# Shaping a minibinder for a YugN-like protein

The surface we are looking at is a patch of strands and neighbouring loops on a YugN-like family protein from Bacillales. It mixes aromatic side chains, charged groups and several glycines, and our binder for it has 74 residues.

The target sequence: MKIENTGFENERVELSRLTDIMEDLGFDLAGQWDYERVTFDRKFETKEGTFYLRLQGYAVEGDIGGSHAIINLMTPLLGKHYYPHGVEYGEGETFPSNIVSTSTSLLKQAKERMDSIK

The starting binder: SREERRKAFLAEFRKRNQPIFEEIAARVVEFFGKDMSEAEIRERAESQLIYHNFPQDEESLAAMENAIRRAIAQ

Structure prediction before any mutation:
Amino acid sequence: MKIENTGFENERVELSRLTDIMEDLGFDLAGQWDYERVTFDRKFETKEGTFYLRLQGYAVEGDIGGSHAIINLMTPLLGKHYYPHGVEYGEGETFPSNIVSTSTSLLKQAKERMDSIK
Amino acid sequence: SREERRKAFLAEFRKRNQPIFEEIAARVVEFFGKDMSEAEIRERAESQLIYHNFPQDEESLAAMENAIRRAIAQ
């Protein structure tokens, strides 16, 4: 599920600043790094299942493994984990209302912090 | 150029990881069955690229969709 209207799509931010903000909000930098893409995940373990809030971006200046990178952010995603095949992010997935509201709140906090460093 | 570097990276990524795409596609078909519509195939392919933190460009999505179609045909 795409989380629309968060102000993240095409927002640009320096990677080290982005990383600090997202880690402070409980996101982890996901694996499979390459020189152009970055992914942050926030896991929710609940009685109704395991869910992931994902924020992705790609470098428009510099490289992820270098000393400096400017990241263009993509629309955040919410997904549900299914054993054994993985996480489903499609629009056909349904989510508990508290997971959606918590995710929206975290994204608003992240957006406010990104705006304050401009 | 950055665009040329990205295009070359993505082409090489798909070439090197095609066996993994086929493996993933087989698991998708095992779980969802062979009756998926084209819209469902696209949705599941996109979710797998996201889940595995793979490139999500149009060519990678098409490659995953085609891997799922091949697994359905088997």

Every structure and outcome here is a model's prediction, and none has been checked by experiment. Mutations are always in the binder, and each mutant is compared with the working design, the best so far. That is initially the starting binder, which the model cannot place reliably on the target.

## F9K and Y51F

F9K puts a charge in place of a ring in helix 1, and Y51F removes a hydroxyl in helix 2. Neither original residue has a known partner. Can you tell whether the pair improves or worsens binding? It worsens predicted binding. The mutant's placement is uncertain too, so contacts offer no explanation.

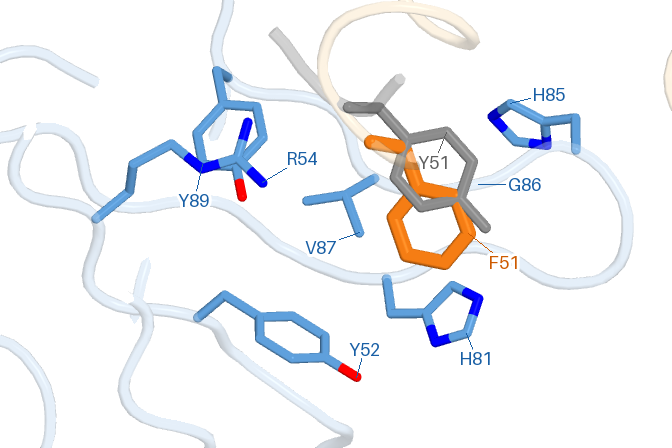
Y51F near target R54, G86 and V87, with the old side chain gray, the new one orange and target residues blue. These views use one predicted model apiece and draw its polar contacts as dashes; the description keeps to bonds found in a majority of the models.

## Y51D

Now the same tyrosine, its partners unknown, becomes a small, acidic aspartate. Does this weaken or strengthen binding? The model says it weakens it. There is still no dependable pose, and we keep the starting binder.

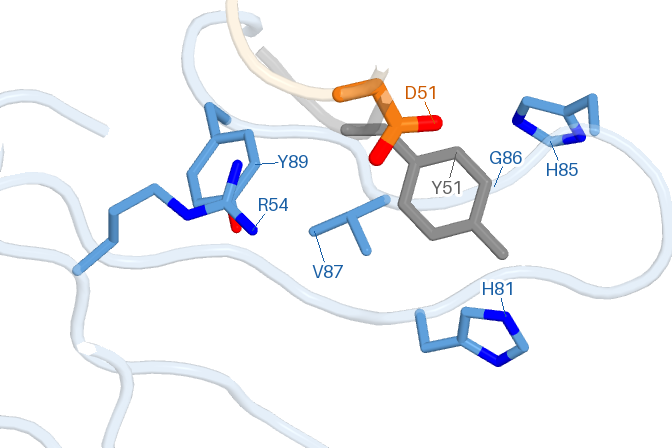
Y51D with target R54, H85, G86 and V87.

## F31I and N53V

F31 in helix 1 and N53 in the loop after helix 2, neither with established contacts, both become branched and aliphatic. How well does the binder do afterwards? Probably less well than before. With its position unresolved, we cannot blame either mutation.

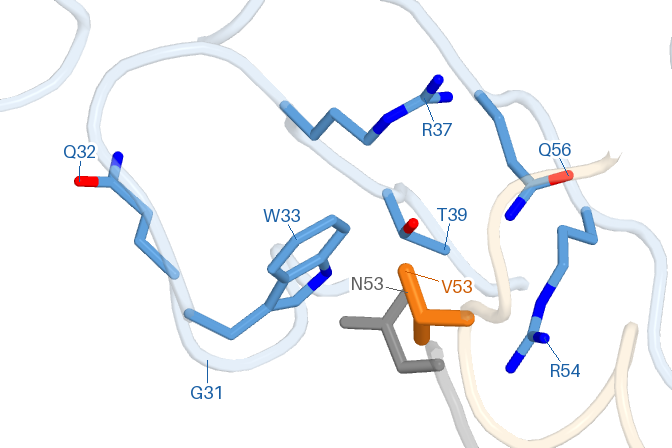
N53V with target G31, W33, R37 and T39.

## R44E and P55V

R44E reverses a charge in helix 2, while P55V frees the loop backbone from proline's ring. We have no contacts for either site. Is this mutant worth synthesizing for tighter binding? No, it is predicted to bind worse, and it finds no settled orientation.

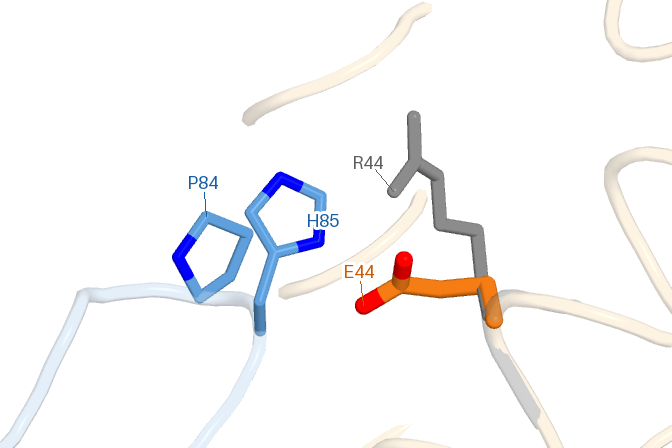
R44E near target P84 and H85, with the old binder laid onto the new pose.

## R44Y and N53Q

Here R44 becomes aromatic and the amide at 53 reaches one carbon farther, both from unknown surroundings. Could this cost the binder some grip? Yes, the modelled grip loosens, though no trustworthy structure shows why.

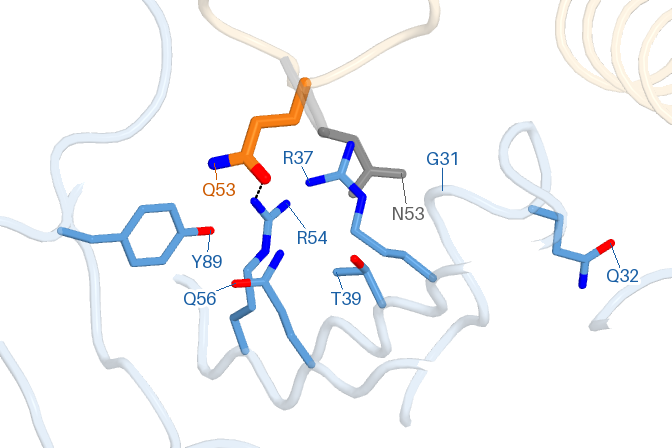
N53Q with target G31, R37, T39 and R54.

## N53K and Q56E

Two neutral loop amides, with no assigned partners, take on opposite charges. Is this mutant worse at binding than the working design? Yes, by prediction. We cannot say what either charge meets.

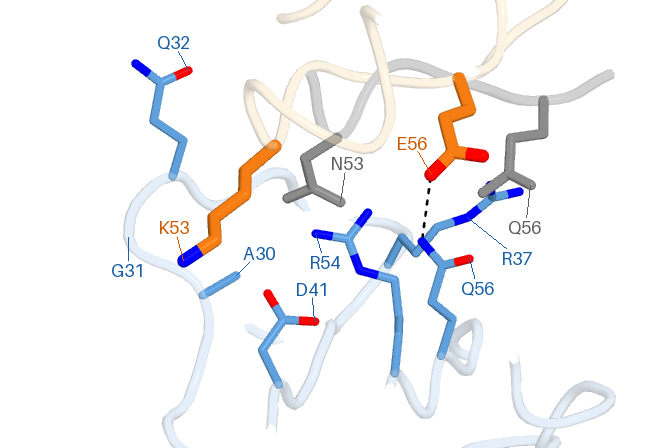
N53K and Q56E with target G31, R37, D41 and R54.

## Y51W and H52D

At the end of helix 2, where contacts are undefined, one ring grows and its neighbour becomes an acid. Would you expect better or worse binding? The computed answer is worse, and the docking remains ambiguous.

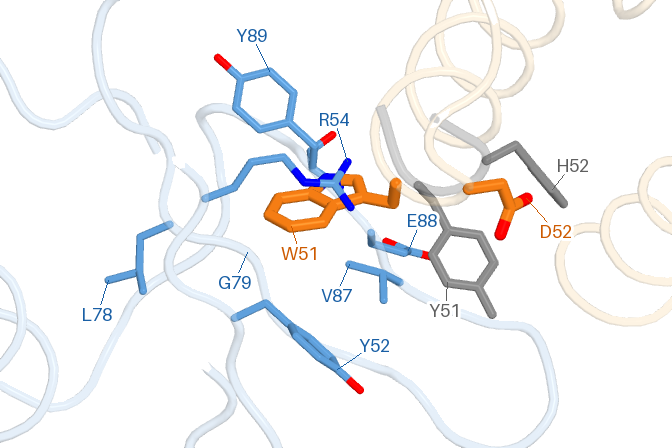
Y51W and H52D with target Y52, R54, V87 and Y89.

## R6A and F31A

Two large helix 1 side chains, neither yet tied to the target, shrink to methyl groups. Does that weaken or strengthen binding? It is expected to weaken it. Trimming may remove useful surface, but no reliable pose confirms that.

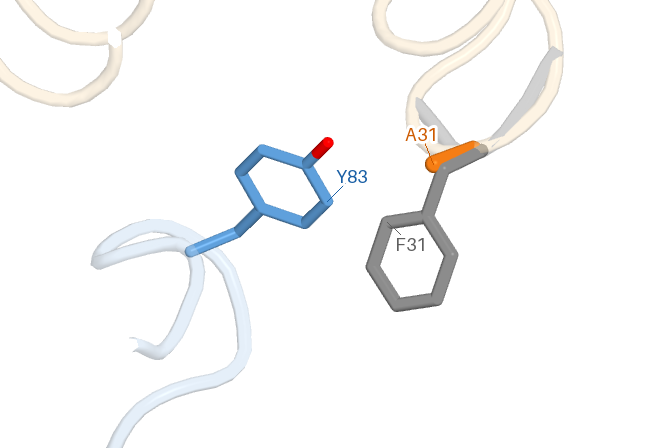
F31A near target Y83, with the old binder laid onto the new pose.

## R44M and I50L

In helix 2, R44 loses its charge and I50 has its branch moved; their partners are unknown. How well does this version bind? Probably less well than the working design. Its placement is again too doubtful to suggest a cause.

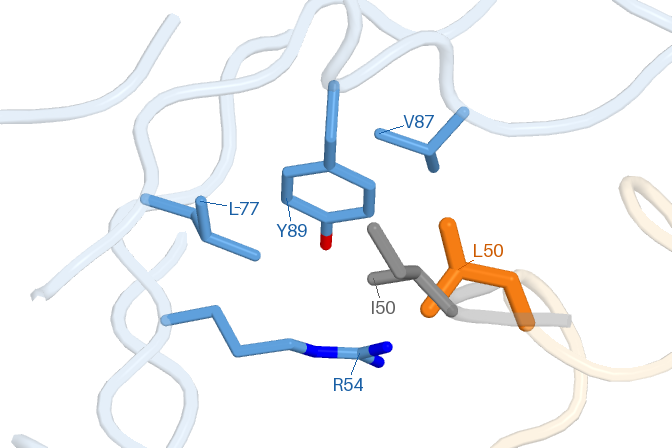
I50L with target R54, L77, V87 and Y89.

## R6H and N53Y

These mutations put rings into helix 1 and the loop, at sites with no defined contacts. Would you make this mutant to get tighter binding? No, the model expects it to bind worse and cannot locate it firmly. The starting binder remains our working design.

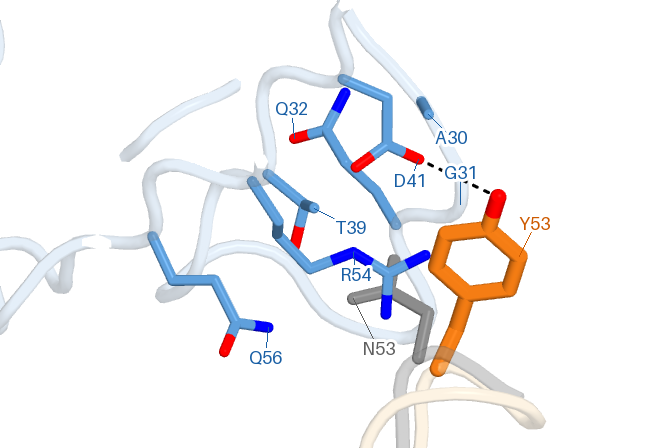
N53Y with target G31, T39, D41 and R54.

## Q48R and P55F

Q48R adds a long, positive side chain to helix 2, and P55F adds a ring to the loop. Neither old residue has a known contact. Could the pair cost the binder grip? No, the predicted grip tightens greatly, and we carry both forward.

A well-defined complex now appears. Binder R48 forms a salt bridge with target E88, lies against and hydrogen-bonds to target H85, and bonds to the backbone of target H85 and V87. Binder F55 rests on target D34 and R37. Arginine's reach and multiple donors plausibly anchor the helix, but the mutations arrive together, so neither earns sole credit.

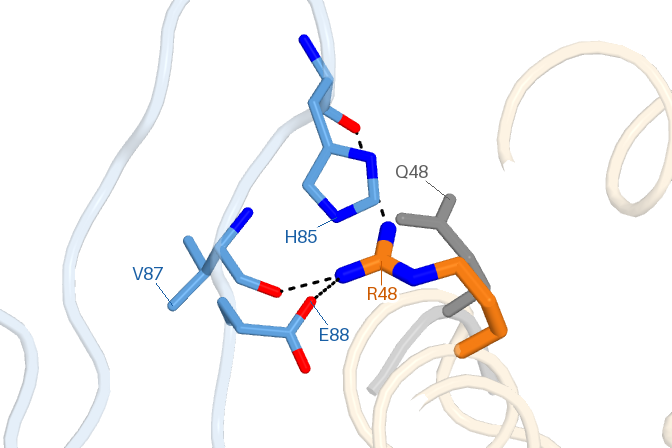
Q48R with target H85, V87 and E88.

## Y51D with R48 and F55 in place

In this working design, binder Y51 leans on target G86 and V87. Is the aspartate mutant worse at binding? No, it is predicted to be far better, and it becomes the working design.

Binder D51 keeps both contacts and adds a hydrogen bond to the backbone of target V87. Elsewhere, binder R2 reaches target A59, while binder R44 no longer presses against target E88 and R48 loses its bond to the target's H85 backbone. A short carboxylate probably suits this exposed backbone. Remember that the same mutation hurts the starting binder: its benefit seems to depend on the rest of the interface.

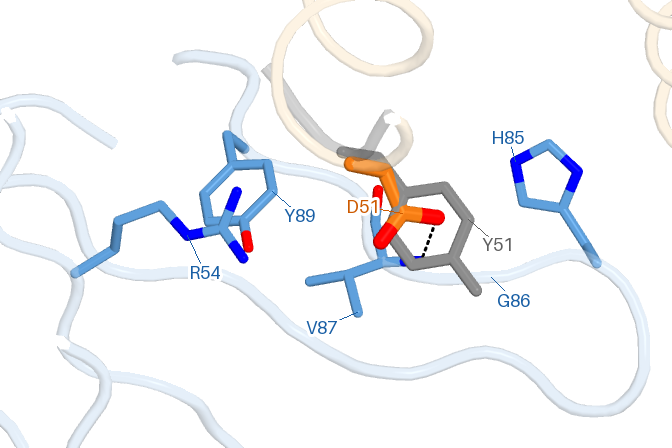
Y51D with target R54, H85, G86, V87 and Y89.

## L10S and F55P

Binder L10, in helix 1, has no lasting contact with the target and becomes serine. F55, resting on target R37, returns to proline. Can you tell whether binding improves or worsens? It improves in the model, and we keep both changes.

Binder S10 also stays clear of the target, and P55 only grazes target R37. The gains lie in helix 1: binder R2 meets target E61, and R6 lies along target Y58 and bonds to the backbone of target A59. The helix may be seated better, though we cannot tell which mutation does it. The ring at 55 appears dispensable here.

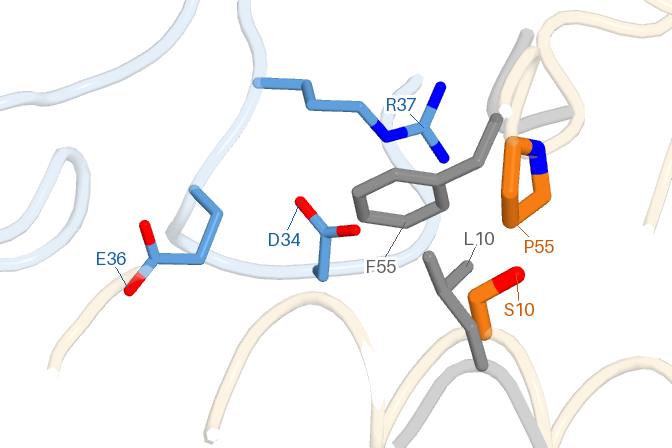
F55P and L10S with target D34, E36 and R37.

## F9N and D51V

Binder F9 sits against target W33 and D34, while D51 touches target G86 and V87 and bonds to the latter's backbone. Does making the first polar and the second nonpolar weaken or strengthen binding? Predicted binding weakens sharply.

Binder N9 merely brushes target E36, and V51 touches only target V87, without the hydrogen bond. Binder R5 gains a salt bridge to target E36, R44 settles against target E88, and E43 escapes nearby negative charges. These gains apparently cannot replace the aromatic contact and backbone bond, which are lost together.

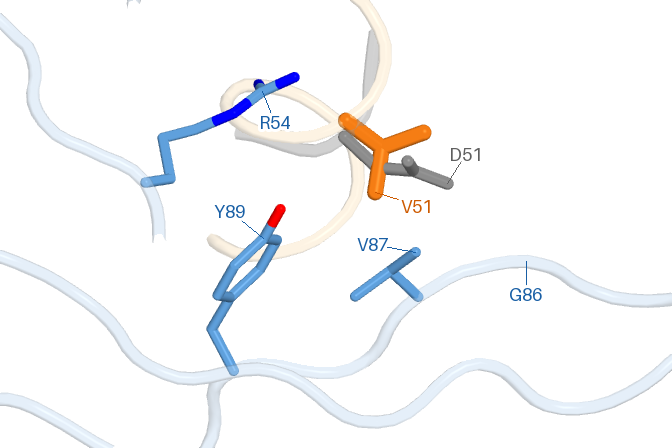
D51V with target R54, G86, V87 and Y89.

## F32L and D51Q

Binder F32, in helix 1, covers target H85 and E88, and D51 holds the backbone of target V87. With leucine and glutamine there, how well does the binder do? Probably far less well than before.

The model can no longer place it with confidence. Leucine lacks the flat ring, and glutamine is longer than aspartate and uncharged, so either could unsettle the fit.

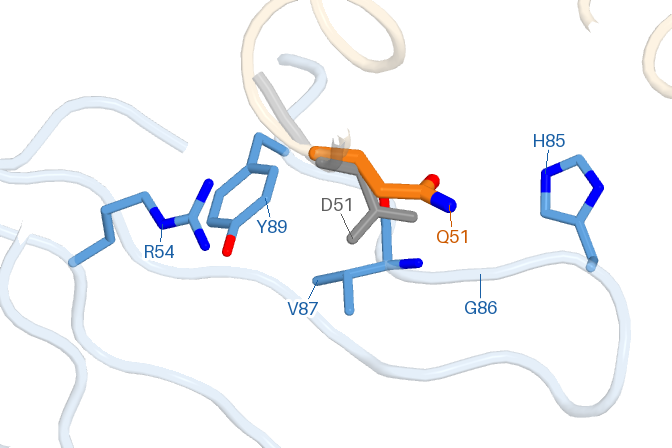
D51Q with target R54, H85, G86, V87 and Y89.

## R44L and S47Y

Binder R44 makes salt bridges with target E88 and E93. Its helix 2 neighbour S47 nestles against target E88, hydrogen-bonding to it and to the backbone of target Y89. Is the R44L and S47Y mutant worth synthesizing? No, it is predicted to bind far worse.

Binder L44 hardly reaches target E88, and Y47 lies on target Y89 and G90 without serine's bonds. Binder R5 picks up target Y35 and D63, and D51's backbone bonds to target R54, but the recently gained R2 and R6 contacts vanish. Greasy bulk probably serves this acidic patch poorly and shifts the binder.

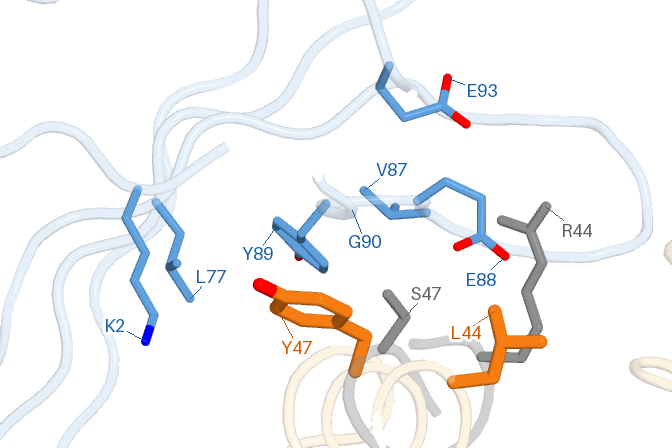
S47Y and R44L with target E88, Y89, G90 and E93.

## N53F

Binder N53 hydrogen-bonds to target T39 and the backbone of target G31, while its own backbone bonds to target W33 and R37. Could phenylalanine cost it some grip? Yes, the modelled grip loosens greatly.

The binder loses its defined pose. This single mutation isolates the position: a large ring that cannot make asparagine's side-chain bonds probably disrupts the loop's fit.

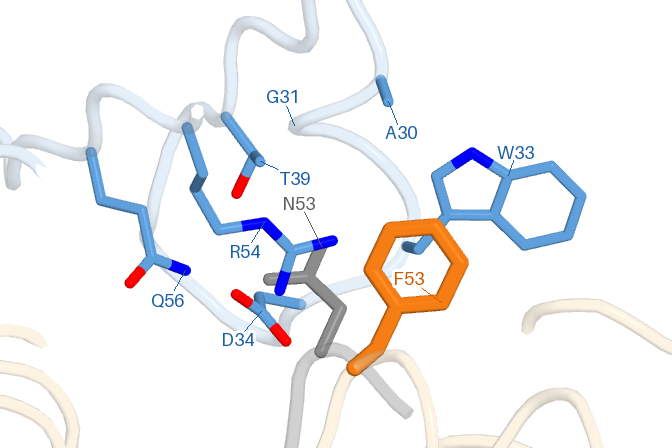
N53F with target G31, W33, T39 and R54.

## What this target wants

The best design carries L10S, Q48R and Y51D, and is predicted to bind far better than the start, with a confidently modelled interface.

Its sequence: SREERRKAFSAEFRKRNQPIFEEIAARVVEFFGKDMSEAEIRERAESRLIDHNFPQDEESLAAMENAIRRAIAQ

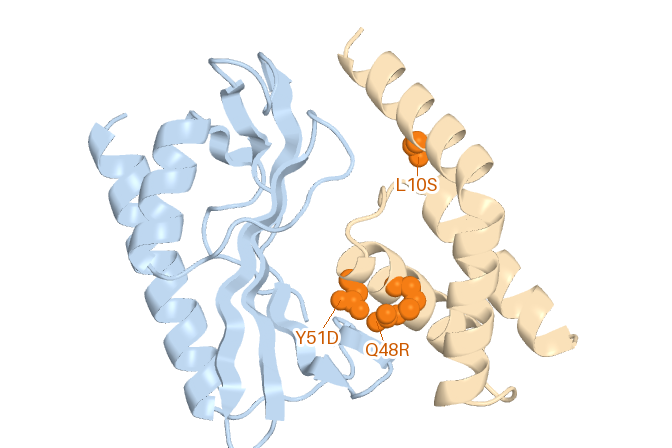
The final complex, with the target pale blue, the binder pale orange and the side chains that differ from the start as orange spheres.

The predictions favor a polar face on helix 2: arginines at binder 44 and 48 for target E88, with R44 also reaching E93, a small hydrogen-bonding serine at 47, and, within this interface, aspartate at 51 for the target's V87 backbone. In the loop, they favor asparagine at 53.

Around that core, the model places binder F9, F13 and F54 against target W33, F31 against target Y82, P84 and H85, F32 against target H85 and E88, and I50 against target L77 and Y89. Binder R2 and R6 both pair with target E36. These roles rest on modelled contacts, since none of these residues is mutated alone.

Above all, the predictions argue against trading the core's hydrogen bonds and salt bridges for hydrophobic side chains, and more tentatively against removing the rings at binder 9 and 32.